User: The target is a DUF892 family protein from an unclassified Azospirillum.

Target sequence: MTELEYLNRHHEVTETYIGLARLRLQEGLPGEAGRLLDHCCQKLNELREERMGPELTAKAKAAGLIA

Starting nanobody, numbered sequentially: QVQLQESGGGLVQAGGSLRLSCAASGRTSSLYWMGWFRKAPGKEREFVAAIFLEPSFPYYADSVKGRFAFSRDNAKNTVYLQMNSLKPEDTAVYYCVATTRLVNIKRFIERVDYWGQGTQVTVSS

Predicted structure:
């Protein structure tokens, strides 16, 4: 995955989930907004691991740099 | 690959109701959006409704808000569109649509990746 691909996909994940969470907050549904933000974080972690690959991901986890 | 199969179309009198179903098969774990477009004779295809699948978030075209409602059966990878208070203007072929891209609603509507075969809905006056 190239740097540009990573940056574009990172933007799409955040824009999509944050946009949906804002709508749920406007509807008075903060629990549902929180679930959307949790999914956002999960997808961003998956994207970072995809960019790094399995070897760098394992090293970063062992060093305590990511969860 | 994702395959979409619609059902539930038919003939109904104005003011009546129908429930459309769309079952997805194939690589369905990658789906982010499902929804519906429609095509009436002499008109371009138009967006009707879409749902972001997980967590669920529905969107509706203004012309159907308050009359159409989504539900889904997560165990069966199936979405339903309940169509109430139907009008002759709702007469069209309804197509189930989907994407495996994680994008916002605007980008989904601009480029639909998977289309069903269509189901005819006819609302008589």
């Amino acid at each position: 995955m190239t740097e540009l691909e990573y940056l574009n996909r990172h933007h799409e994940v955040t824009e999509t989930y944050i946009g949906l969470a804002r709508l749920r907050l406007q509807e008075g549904l903060p629990g549902e907004a929180g679930r959307l933000l949790d999914h956002c974080c999960q997808k961003l972690n998956e994207l970072r691991e995809e960019r790094m690959g399995p070897e760098l991901t394992a090293k970063a986890k062992a060093a305590g740099l990511i969860a | 690959q994702v395959q979409l199969q619609e059902s539930g179309g038919g003939l109904v009198q104005a003011g009546g109701s129908l429930r459309l179903s769309c079952a997805a098969s194939g690589r369905t774990s990658s789906l982010y959006w499902m929804g519906w477009f429609r095509k009436a004779p002499g008109k371009e295809r138009e967006f009707v409704a879409a749902i972001f699948l997980e967590p669920s978030f529905p969107y509706y075209a203004d012309s159907v808000k308050g009359r159409f409602a989504f539900s889904r059966d997560n165990a069966k990878n199936t979405v339903y569109l309940q169509m109430n208070s139907l009008k002759p203007e709702d007469t069209a072929v309804y197509y189930c649509v989907a994407t495996t891209r994680l994008v916002n609603i605007k980008r989904f509507i601009e480029r639909v990746d998977y289309w069903g075969q269509g189901t005819q809905v006819t609302v008589s006056s």

Model: Every structure and binding effect here comes from computation rather than experiment.

User: The nanobody's V103, in CDR3, grazes target E12 and T16. Is the V103->S mutant worth pursuing for binding?

Model: Not for binding; it's predicted to be about unchanged, so the baseline stays. Serine only brushes target T16, while binder R107 gains a salt bridge to target E15. Valine's side chain seems to contribute little.

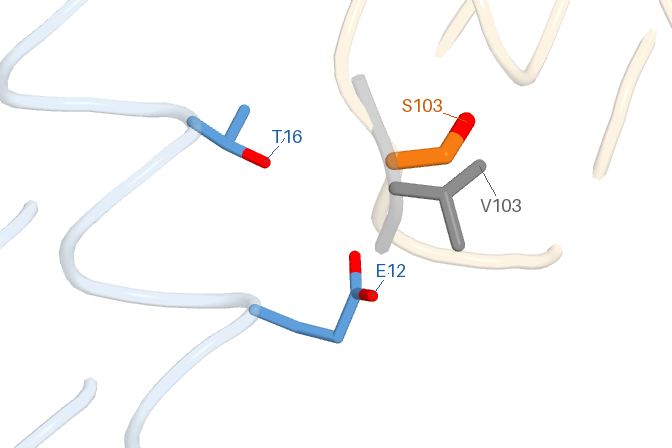
V103->S near target E12 and T16, with the old side chain gray, the new one orange and target residues blue. Each close-up shows one of several predicted models, with close polar atoms joined by dashes; the text counts only contacts that most of the models share.

User: In CDR2, F52 rests against target T16, Y17 and L20. Suppose someone swaps in F52->L. Is that an upgrade?

Model: No, a predicted downgrade, with no reliable binding arrangement. This design may depend on the ring's broad hydrophobic surface, so F52 stays.

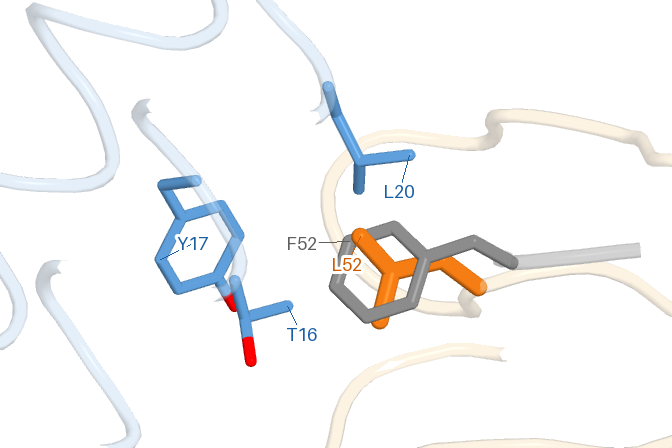
F52->L beside target T16, Y17 and L20.

User: Also in CDR2, S56 makes a backbone hydrogen bond to target R24, which P58 skims. What happens with S56->D/P58->I?

Model: Predicted binding improves, making this the baseline. D56 has no consistent contact, and I58 takes over the backbone bond to target R24. Binder E54 and R107 gain salt bridges to target K43 and E15, respectively. Replacing proline may relax the loop, but neither mutation can be credited alone.

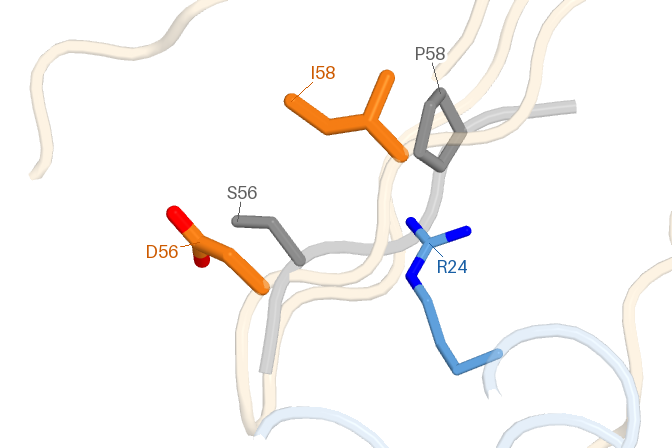
S56->D/P58->I near target R24.

User: CDR3's L102 nestles against target V13, T16 and Y17, with a backbone hydrogen bond to T16. Can you tell me how binding shifts, if at all, with L102->Y?

Model: It shifts sharply downward in the prediction, and no dependable complex emerges. Tyrosine is probably too bulky for a spot that suits leucine.

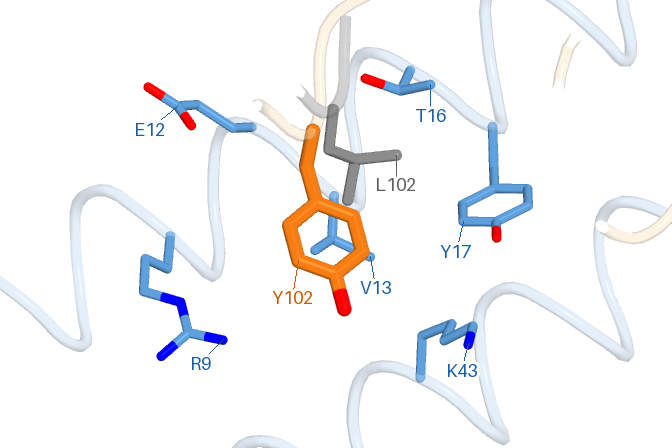
L102->Y among target R9, E12, V13, T16, Y17 and K43.

User: Like L102, its neighbor V103 now hydrogen-bonds to target T16 through the backbone. Is L102->M/V103->F worth pursuing?

Model: No, it's predicted to bind far worse, and its placement is uncertain. The longer side chains may dislodge this stretch of backbone, though either mutation could be responsible.

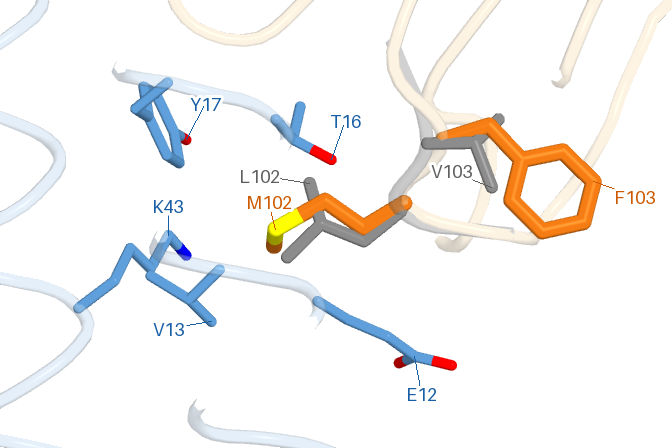
L102->M/V103->F near target E12, V13, T16, Y17 and K43.

User: Y32, in CDR1, only grazes target K43 in the baseline. Would Y32->F be an upgrade?

Model: No, more of a wash in the prediction, so Y32 stays. Phenylalanine makes no lasting contact, suggesting the hydroxyl matters little here.

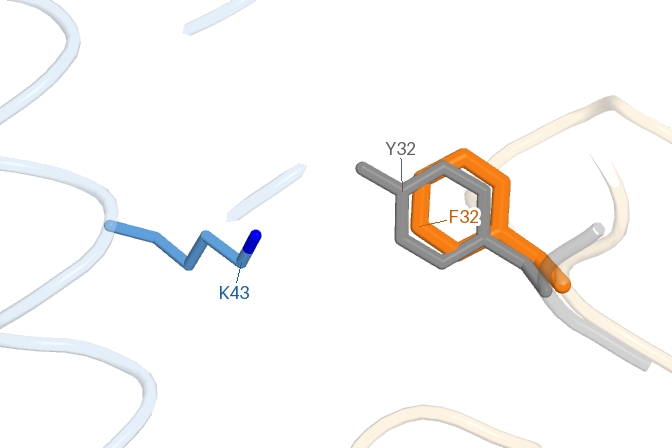
Y32->F near target K43.

User: CDR3's N104 lightly touches target E15 and T16. What happens if we go with N104->D?

Model: Modelled binding improves, and this becomes the baseline. Aspartate brushes target T16, G19 and L20, while binder L102 trades packing against target Y17 for E12. These contacts don't clearly explain the gain.

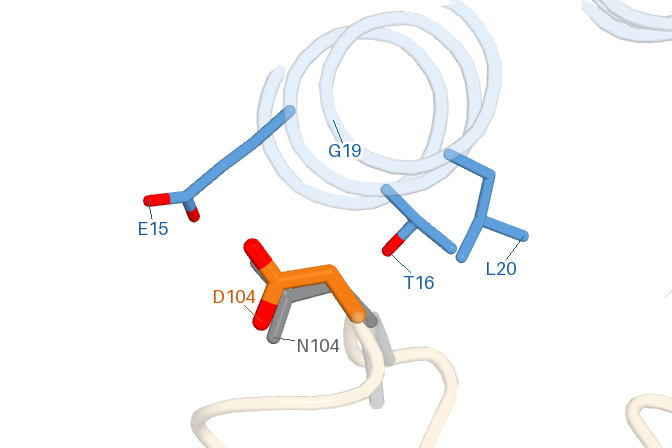
N104->D beside target E15, T16, G19 and L20.

User: CDR2's Y59 lies against target L23. How does binding shift, if at all, with Y59->L?

Model: It's predicted to shift downward. Leucine scarcely reaches target L23, although binder L102 regains target Y17. Tyrosine's reach or its hydroxyl may be needed.

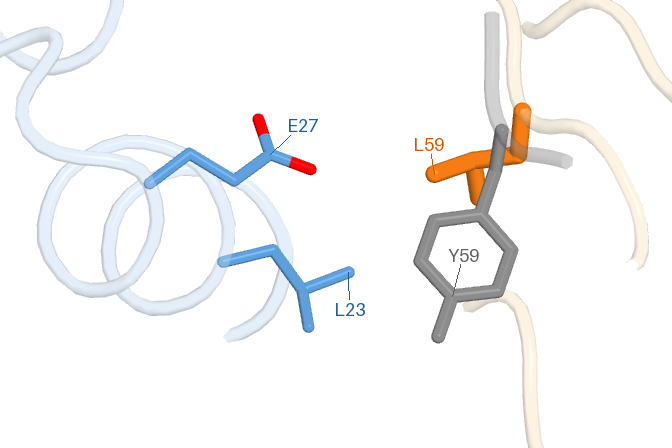
Y59->L near target L23 and E27.

User: P55, in CDR2, sits against target L36 and H39. Is P55->W worth pursuing?

Model: No, it's expected to bind far worse, with no convincing fit. There is probably too little room for tryptophan's double ring.

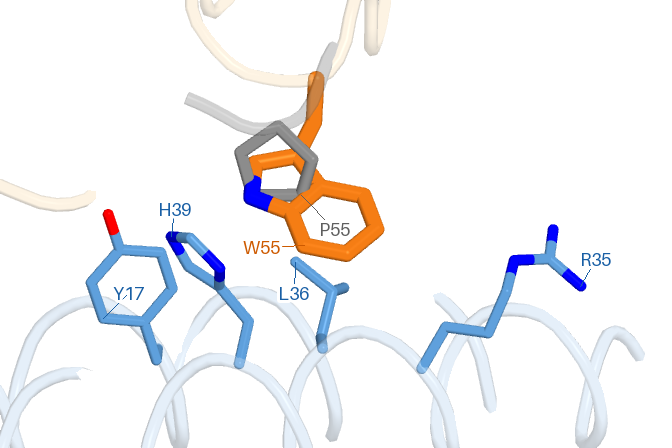
P55->W beside target Y17, R35, L36 and H39.

User: D104 has just those light contacts with target T16, G19 and L20. Would swapping in D104->L be an upgrade?

Model: No, a computed downgrade. Leucine packs more closely against all three, but binder V103 loses its backbone bond to target T16. The added hydrophobic contact may come at the cost of the loop's seating.

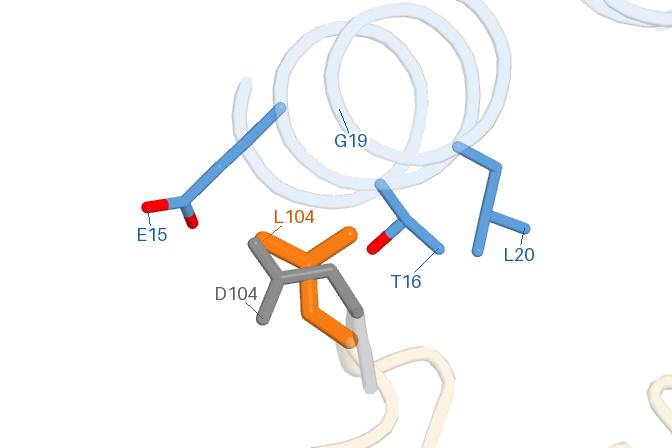
D104->L beside target E15, T16, G19 and L20.

User: Back at P55, against target L36 and H39, what happens with P55->L?

Model: Predicted binding gets weaker. Leucine keeps both contacts, but its neighbors rearrange. Binder F57 leaves target L20 for E32 and R35, and binder F52 loses target T16. Binder E54 gives up its backbone bond to target Y17 and hydrogen-bonds to H39. The extra bulk seems to displace CDR2.

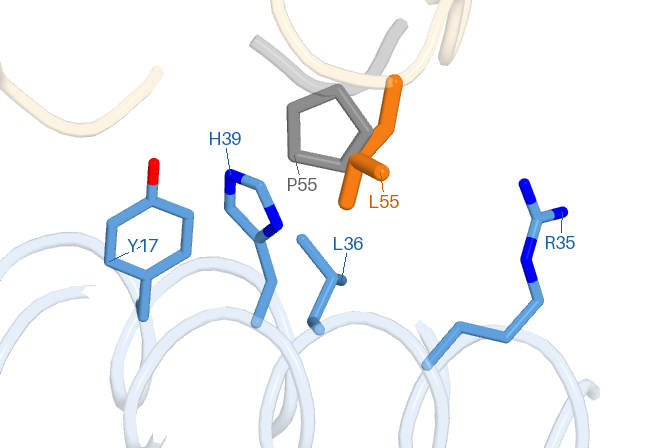
P55->L beside target Y17, R35, L36 and H39.

User: CDR1's W33 leans on target L20, and P55 still meets target L36 and H39. Can you tell me how binding shifts with W33->F/P55->H?

Model: Steeply downward in the model, which finds no trustworthy arrangement. Histidine may crowd the loop, or phenylalanine may cover target L20 less well; the pair can't be separated.

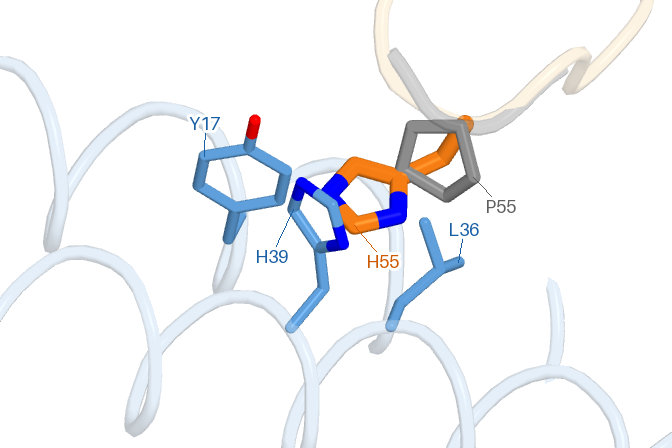
P55->H, overlaid on the baseline's pose, near target Y17, L36 and H39.

User: Returning to Y59, which packs against target L23, is Y59->F worth pursuing?

Model: No, it's predicted to bind worse. The ring moves to target L20 and R24, while binder F57 slides from target L20 and L23 to E32 and R35. Binder F52 picks up target L36, and binder L102 loses target E12. Both replacements for Y59 lack its hydroxyl, which may help position the ring.

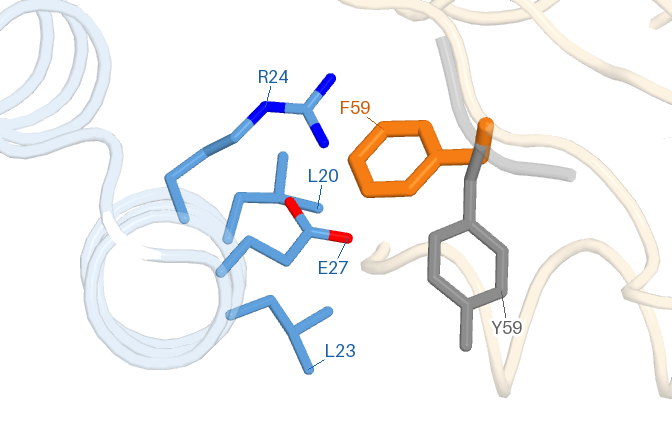
Y59->F among target L20, L23, R24 and E27.

User: F52 still covers target T16, Y17 and L20. Suppose someone swaps in F52->Y. Is that an upgrade?

Model: No, a large predicted downgrade, without a well-defined complex. The added hydroxyl may find neither room nor a partner in this largely hydrophobic patch.

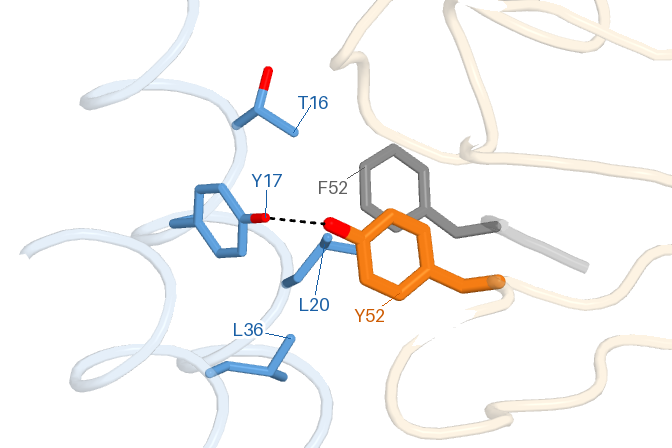
F52->Y beside target T16, Y17, L20 and L36.

User: With F52 on those same three residues, what happens if we go with F52->L in the current baseline?

Model: Predicted binding improves, giving a new baseline. Leucine packs against target Y17 alone, while binder L102 regains Y17 and binder I105 settles onto target L20. The smaller residue may let CDR3 close in. This mutation hurt the starting design, so its value apparently depends on the mutations since adopted at 56, 58 and 104.

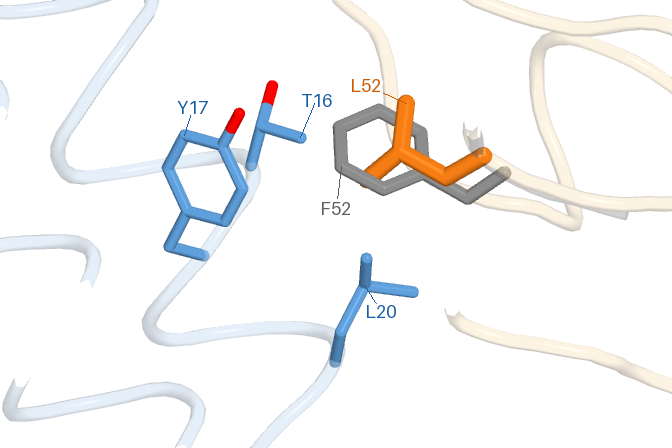
F52->L in the later baseline, beside target T16, Y17 and L20.

User: CDR3's I105 now rests on target L20. How does binding shift, if at all, with I105->Y?

Model: Far downward by prediction, with no reliable placement. Binder W33 shares target L20, so a large ring may overcrowd the spot.

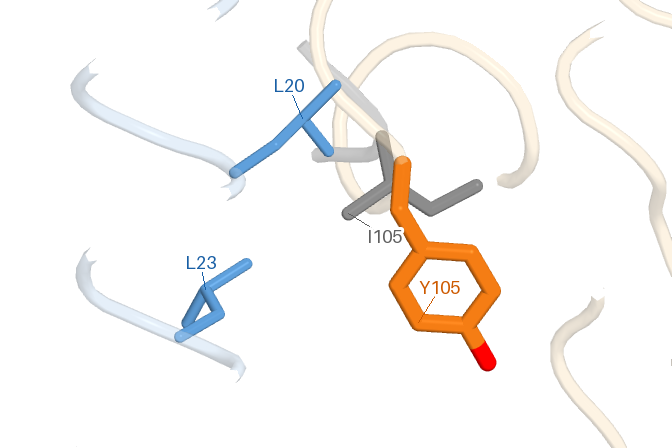
I105->Y near target L20 and L23.

User: L102 packs against target E12, V13, T16 and Y17 and keeps its backbone bond, while R107 forms a salt bridge with target E15. Is L102->T/R107->Y worth pursuing?

Model: No, it's modelled to bind far worse, and how it would sit is unclear. Threonine offers less hydrophobic surface and tyrosine lacks the positive charge, so either loss could matter.

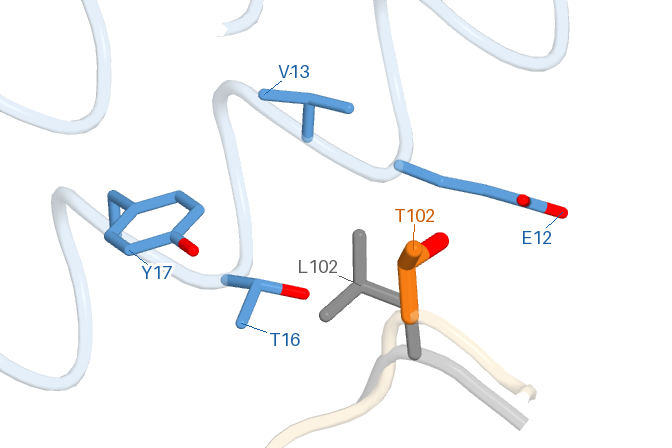
L102->T beside target E12, V13, T16 and Y17.

User: CDR2's E54 has a salt bridge to target K43, packing against H39 and a backbone bond to Y17. Would E54->L be an upgrade?

Model: No, a major computed downgrade, leaving no credible complex. Leucine can't pair with the lysine, which suggests that this charge helps anchor the loop.

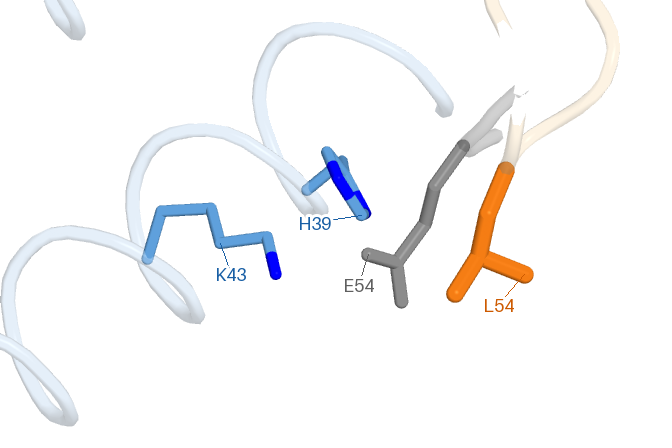
E54->L, overlaid on the baseline's pose, near target H39 and K43.

User: P55 remains against target L36 and H39. What happens if we go with P55->A?

Model: Predicted binding improves, and the mutation is kept. Alanine packs against target Y17 and makes a backbone hydrogen bond to R35. Binder E54 now bonds to target Y17 through its side chain instead of its backbone, while binder L102 loses that residue. Since larger replacements fared worse, small size probably helps, as may shedding proline's rigidity.

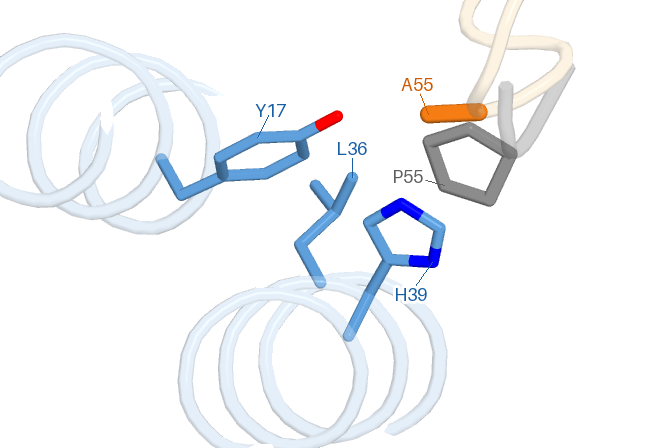
P55->A near target Y17, L36 and H39.

User: Which design comes out best overall?

Model: This last one, carrying F52->L/P55->A/S56->D/P58->I/N104->D. It's predicted to bind far better than the starting nanobody, with a confidently modelled interface.

Final sequence: QVQLQESGGGLVQAGGSLRLSCAASGRTSSLYWMGWFRKAPGKEREFVAAILLEADFIYYADSVKGRFAFSRDNAKNTVYLQMNSLKPEDTAVYYCVATTRLVDIKRFIERVDYWGQGTQVTVSS

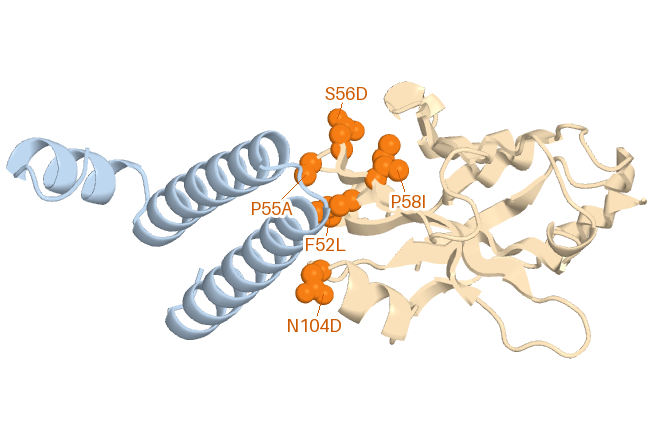
The whole final complex, with the target pale blue, the binder pale orange and side chains that differ from the start as orange spheres.

User: What does this target want from a binder?

Model: The predictions favor closely fitted hydrophobic side chains on its helices. Binder W33, F57 and I105 gather around target L20, with F57 also reaching target R24 and L36. Leucine suits binder 102, against target V13 and T16, and tyrosine suits 59, against target L23. Binder 55 does best with a small alanine beside target Y17, while leucine at 52 helps only in the later design.

Polar contacts frame that core. Binder E54 pairs with target K43, and binder R107 with target E15. Backbone hydrogen bonds link binder 102 and 103 to target T16, 55 to R35, and 58 to R24. At binder 104, aspartate is favored over asparagine or leucine.

The predictions argue against tyrosine at binder 52, 102 or 105, bulk at 55, and removing E54's charge or Y59's hydroxyl. They favor side chains that let both loops sit snugly over those that simply add contact.